# Shaping a nanobody against Barrier-to-autointegration factor B-like

The starting design is a nanobody that sits across two stretches of Barrier-to-autointegration factor B-like, a protein from Bilateria, one near each end of the target's chain.

Target sequence: MSSTSQKHRDFMAEPMGDKPVRCLAGIGDALGKKLEDKGFDKTYVVLGQFLVLKKDEELFREWLKDVCGANIKQARDCFGCLKEWCDAFL

Starting nanobody: EVQLLESGGGEVQPGGSLRLSCAASGFTVSDNKMHWYRQAPGKQREWVSTIKEDGTIHYAESVKGRFTISRDNAKNTLYLQMSSLRAEDTAVYYCARLDPFSISDPVWGQGTLVTVKP

The binder's CDR3 lays L98, P100 and F101 over a hydrophobic patch formed by target P15, M16, L47, W85, F89 and L90. From CDR1, K33 and H35 meet target F89, while T50, K52 and H58 of CDR2 line target D87, A88 and L90. The framework joins in, with Y37 and W47 both reaching target M12.

All structures and binding changes here are computed predictions, not measurements. Each variant is built on, and compared with, the best design so far, called the template.

## 1. What does P100I do in CDR3?

Predicted affinity falls sharply. Binder P100 rests against target W85, F89 and L90, and its backbone hydrogen bonds to that of target M16. With isoleucine, no reliable bound arrangement emerges. A side chain that branches so near the backbone may fit this spot poorly.

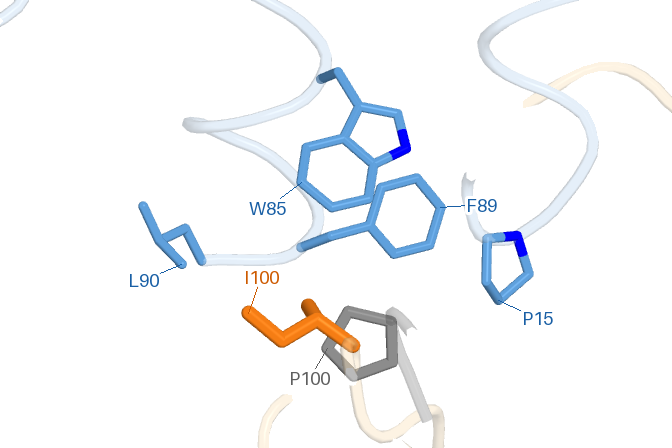
P100I is shown with target P15, W85, F89 and L90, the old side chain in gray, the new in orange and the target residues in blue. Each close-up shows one of several predicted models, with close polar atoms joined by dashes; the text counts only contacts that most of the models share.

## 2. How do K33I, H35W and T50Y fare together?

They are predicted to be highly damaging. Binder K33 and H35 originally touch target F89, and binder T50 touches target A88. The variant cannot be placed with confidence. Two larger rings may crowd the target's last helix, though no single substitution can be blamed.

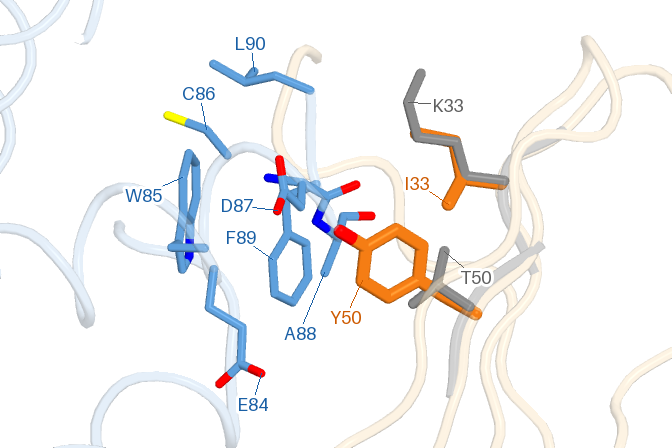
T50Y and K33I are overlaid on the earlier design's pose, beside target residues E84 through L90.

## 3. What follows from S102W?

This variant is predicted to bind far more weakly. Serine at this CDR3 position only grazes target P15, and tryptophan leaves the docking uncertain. The loop may have no room here for a bulky ring.

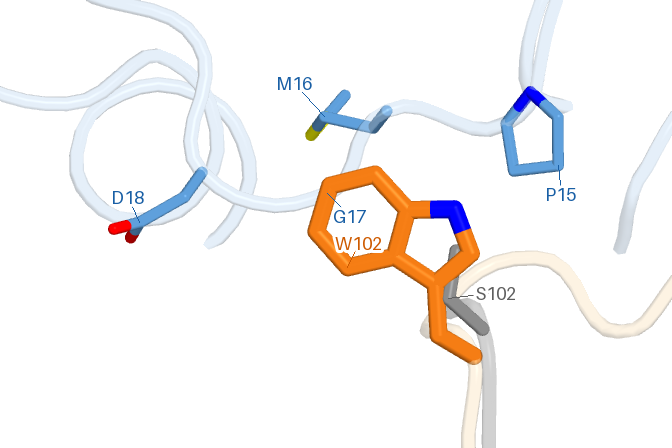
S102W appears beside target P15, M16, G17 and D18.

## 4. What if K33I, P100M and S102Y are combined?

The combination is predicted to impair binding severely. It replaces two binder residues that lean on target F89 and L90, and no dependable complex results. Tyrosine at 102 may repeat the trouble seen with tryptophan, but its effect is not isolated.

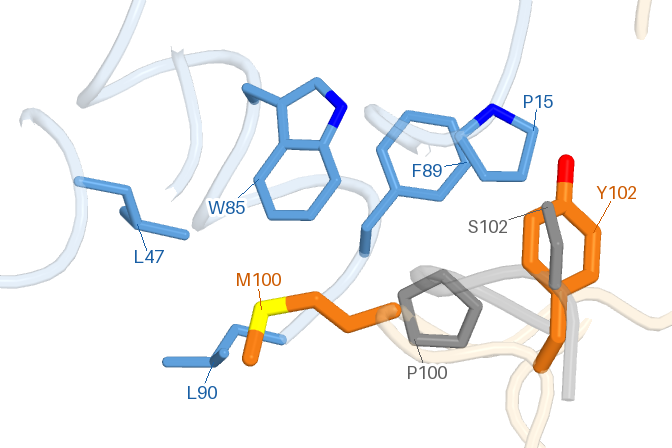
P100M and S102Y are drawn with target P15, L47, W85, F89 and L90.

## 5. How does S102G affect the design?

It is predicted to be beneficial, and this variant becomes the template. Glycine brushes target P15 just as serine does, so the contacts do not explain the gain. Glycine allows backbone angles that other residues disfavor, which may help CDR3 settle against the target.

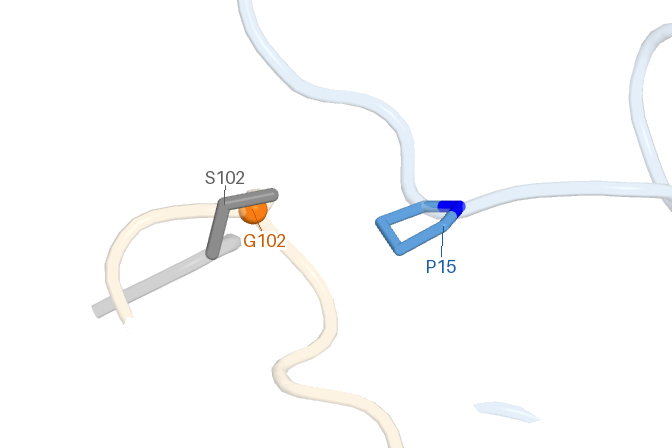
S102G is shown next to target P15.

## 6. What is the effect of D99V?

Predicted affinity drops steeply. Binder D99 makes only glancing contact with target P15, yet the valine variant has no well-defined position on the target. So slight a contact hardly accounts for the loss. The aspartate may instead support the shape of CDR3.

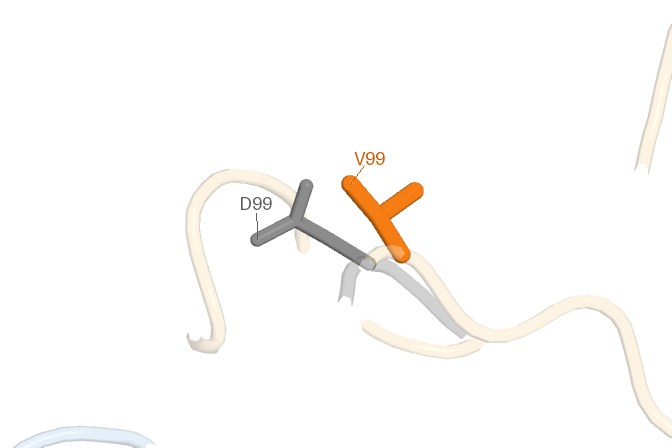
D99V is shown with no target residue near enough to draw.

## 7. What comes of H35G, T50L and H58Y?

The set is predicted to be strongly deleterious. In the template, these binder positions touch target F89, A88 and D87, respectively, while the variant yields no trustworthy complex. Removing one ring and enlarging two other side chains may spoil the surface that cradles the target's last helix.

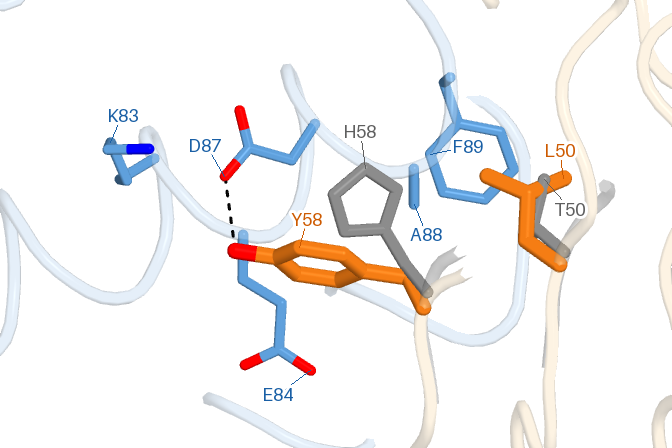
H58Y and T50L appear with target K83, E84, D87, A88 and F89.

## 8. How does the binder respond to K33R, P100A and I103L?

It is predicted to bind much more weakly. Binder K33 and P100 both meet target F89 and L90 in the template, whereas I103 has no lasting contact. The variant's placement is unresolved. Alanine may cover too little of the hydrophobic patch, although the other substitutions could contribute.

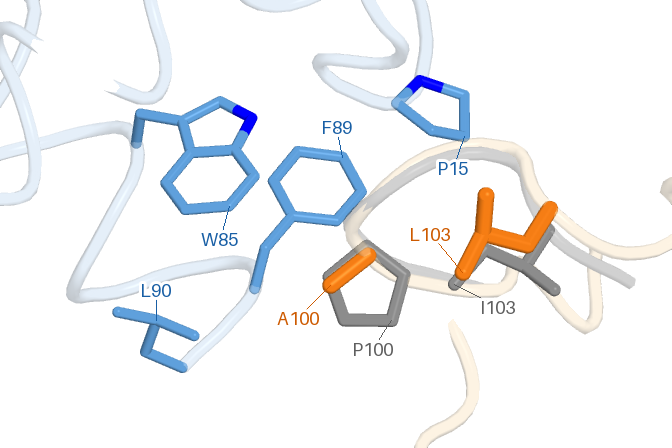
P100A and I103L are shown with target P15, W85, F89 and L90.

## 9. What happens with K33I, H58Y and F101E?

Predicted affinity falls a long way. The template's F101 nestles among target M16, L47, W85 and L90, with a backbone hydrogen bond to target G17. Burying a charged glutamate there is probably costly. However, the variant docks unreliably, and the binder's partners for target F89 and D87 change too.

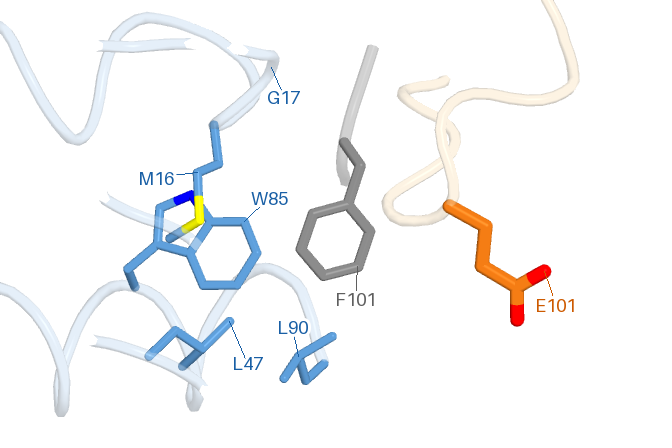
F101E is laid onto the earlier design's pose, among target M16, G17, L47, W85 and L90.

## 10. What does V29I do in CDR1?

It is predicted to be neutral. Neither valine nor isoleucine keeps contact with the target, so the extra carbon probably has little bearing on the interface. The template retains V29.

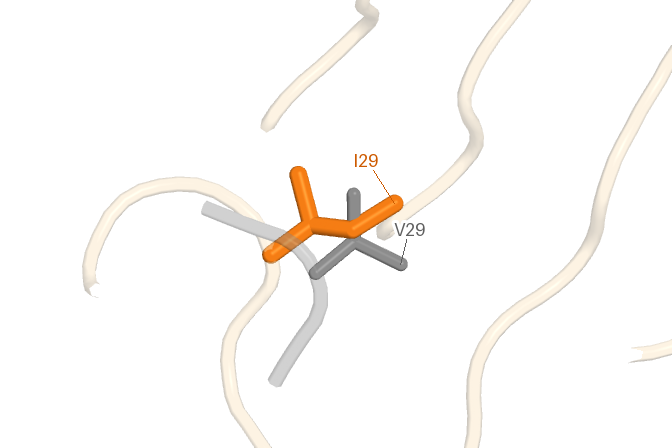
V29I is shown without target residues, as none lies close enough.

## 11. What results from N32Y, K33L and P100M?

Predicted affinity rises, and all three substitutions enter the template. Binder M100 keeps the backbone hydrogen bond to target M16 and the contacts with W85 and F89, gives up target L90, and reaches target E14 and P15. Binder L33 holds target F89 but not L90, and position 32 stays off the interface.

Elsewhere, binder W47, T50 and K52 all gain contact with target F89. Binder Y37 loses its hydrogen bond to target M12, and binder W47 and T50 let go of target E84 and A88, respectively. Flexible, unbranched methionine may bridge the two target stretches where isoleucine cannot, but the credit belongs to the whole set. P100M also occurs in variant 4, so its context evidently matters.

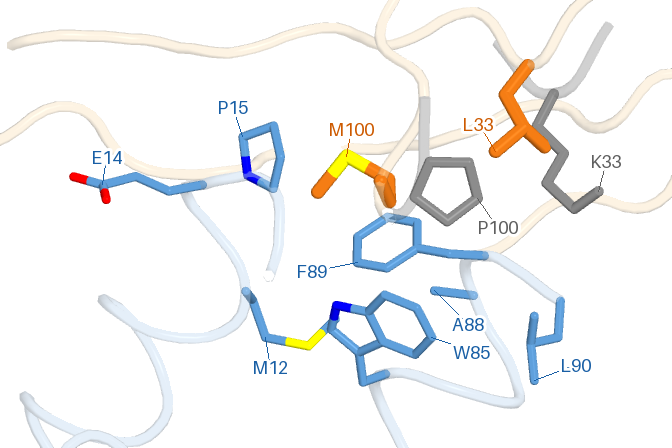
P100M and K33L are drawn with target M12, E14, P15, W85, A88, F89 and L90.

## 12. Where do I57T, L98V and D105P leave the design?

They are predicted to be tolerated, with no clear gain, so the template stands. Valine at binder position 98 touches target P15 as leucine does, and positions 57 and 105 have no stable target contact before or after. Binder M100 loses target P15 and binder F101 loses target L47, apparently at little net cost.

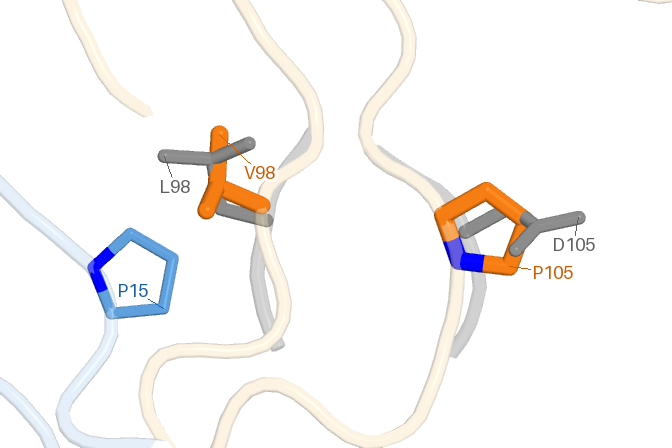
L98V and D105P appear with target P15.

## 13. What does F101H change?

It is predicted to be very damaging. Binder F101 lies against target L47, W85 and L90 and hydrogen bonds to the backbone of target G17. With histidine, no convincing complex forms. A ring alone seems insufficient, and this patch probably prefers the larger, less polar phenylalanine.

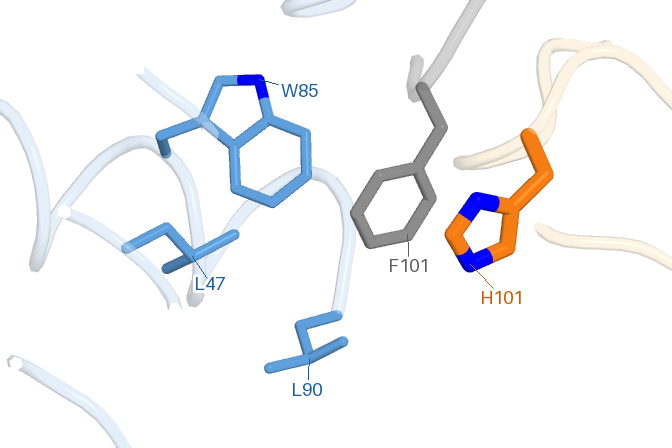
F101H is shown among target L47, W85 and L90.

## 14. How does T50Y behave on its own?

It is predicted to impair binding greatly. Binder T50 touches target F89. Tyrosine keeps that contact, hydrogen bonds to the same residue's backbone and reaches target P15, but the nanobody shifts. Binder W47 gains target E14 and P15, and binder K52 bonds to the backbone of target F89.

Meanwhile, binder L33 and H35 come away from target F89, and binder Y37 from target A13. The large ring seems to win its own contacts by displacing those of its neighbors.

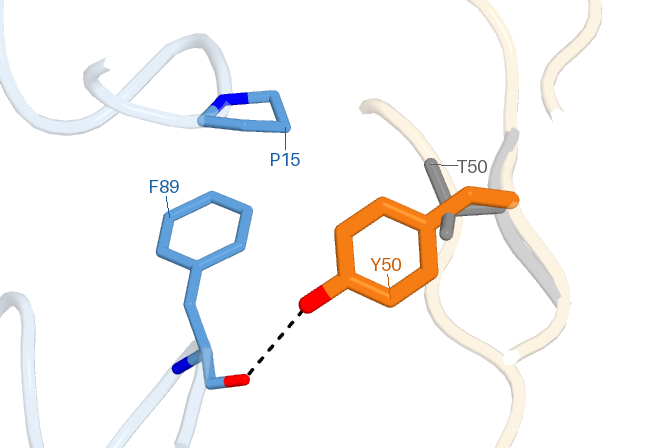
T50Y is drawn with target P15 and F89, with the old binder laid onto the new pose.

## 15. What do H58N, L98W and G102S do together?

Predicted affinity falls markedly. Binder N58 still touches target D87 and A88 but lacks histidine's hydrogen bond to the D87 backbone. Binder W98 extends beyond target P15 to W85 and F89, while S102 undoes the earlier glycine substitution and loses its light touch on target P15 and G17.

Binder W47 gains target E84 and binder M100 gains target L47, but binder T50 and K52 both lose target F89, and K52 also loses target A88. Tryptophan may be displacing CDR2, though any of the three could share the blame.

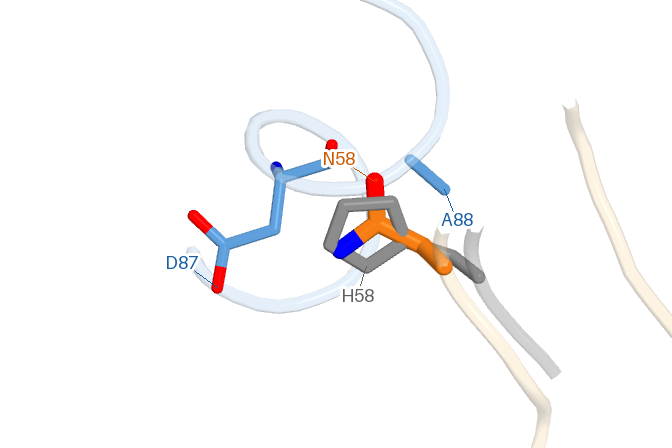
H58N appears beside target D87 and A88.

## 16. What is the outcome of T50Y, K52L and M100E?

This variant is predicted to bind far less tightly, and its docking is uncertain. The template's K52 hydrogen bonds to the backbone of target D87 and L90, which a leucine side chain cannot do. Glutamate brings a charge to where methionine meets target W85, F89 and the acidic E14. Both are plausible liabilities, but T50Y is already predicted to be damaging alone.

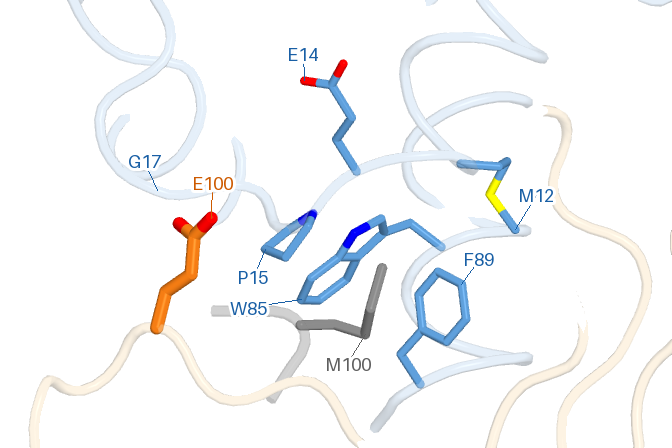
M100E is superimposed on the earlier design's pose, with target M12, E14, P15, G17, W85 and F89.

## 17. How do T50P, D99L and G102Y compare with the template?

They are predicted to be severely deleterious. Binder T50 normally meets target F89, while D99 and G102 skim target P15. The variant finds no reliable fit. Proline may distort the CDR2 strand, and the other two substitutions resemble the unfavorable D99V and S102W, so several causes are possible.

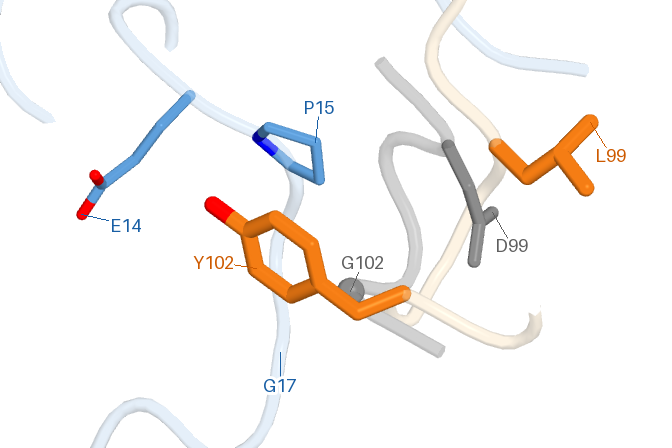
G102Y and D99L are shown with target E14, P15 and G17.

## 18. What about I57T, L98V and I103R?

The set is predicted to be advantageous and is carried forward. Binder V98 preserves the contact with target P15, and positions 57 and 103 make no persistent contact either way, so the contacts leave the gain unexplained. Variant 12 shares I57T and L98V, which points to adding R103, keeping D105, or both. Arginine may suit a solvent-facing loop position better than isoleucine.

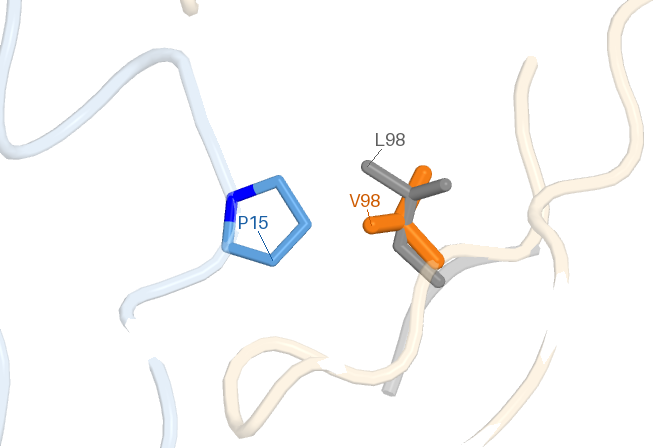
L98V is drawn next to target P15.

## Which design comes out best?

Variant 18 is the best overall and is predicted to bind far more tightly than the starting design, with a confidently modelled interface. It carries N32Y, K33L, I57T, L98V, P100M, S102G and I103R.

Final nanobody: EVQLLESGGGEVQPGGSLRLSCAASGFTVSDYLMHWYRQAPGKQREWVSTIKEDGTTHYAESVKGRFTISRDNAKNTLYLQMSSLRAEDTAVYYCARVDMFGRSDPVWGQGTLVTVKP

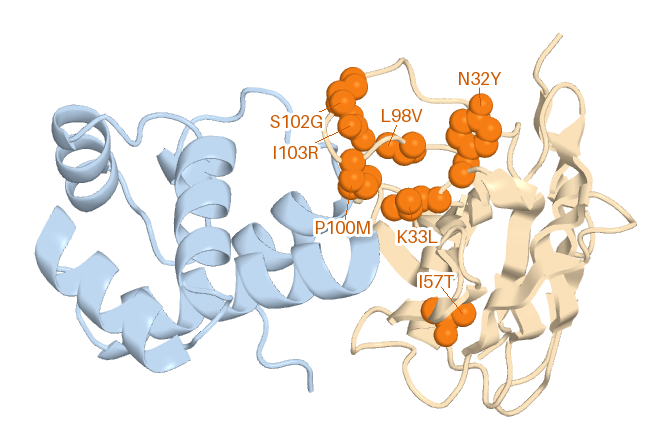
The whole final complex is shown with the target in pale blue, the binder in pale orange and the side chains that differ from the start as orange spheres.

## What does this target want from a binder?

The predictions favor a hydrophobic CDR3 tip. Phenylalanine at binder position 101 covers target L47, W85 and L90, and methionine at 100, introduced alongside Y32 and L33, spans target E14, W85 and F89. The tip's backbone hydrogen bonds to target M16 and G17. Nearby in the binder, leucine or valine serves at 98, with aspartate preferred at 99 and glycine at 102.

They also favor enclosing target F89 with binder L33, H35, W47, K52 and a small residue such as threonine at 50. Binder K52 supplies hydrogen bonds to the backbone of target D87 and L90, while H58 rests on target D87 and A88, and Y37 on target A13.

In the binder, the predictions argue against polar or charged replacements at 101, isoleucine at 100, hydrophobic replacements at 99 and bulky rings at 50 or 102. Added contacts appear to be worth little when they displace the residues around target F89.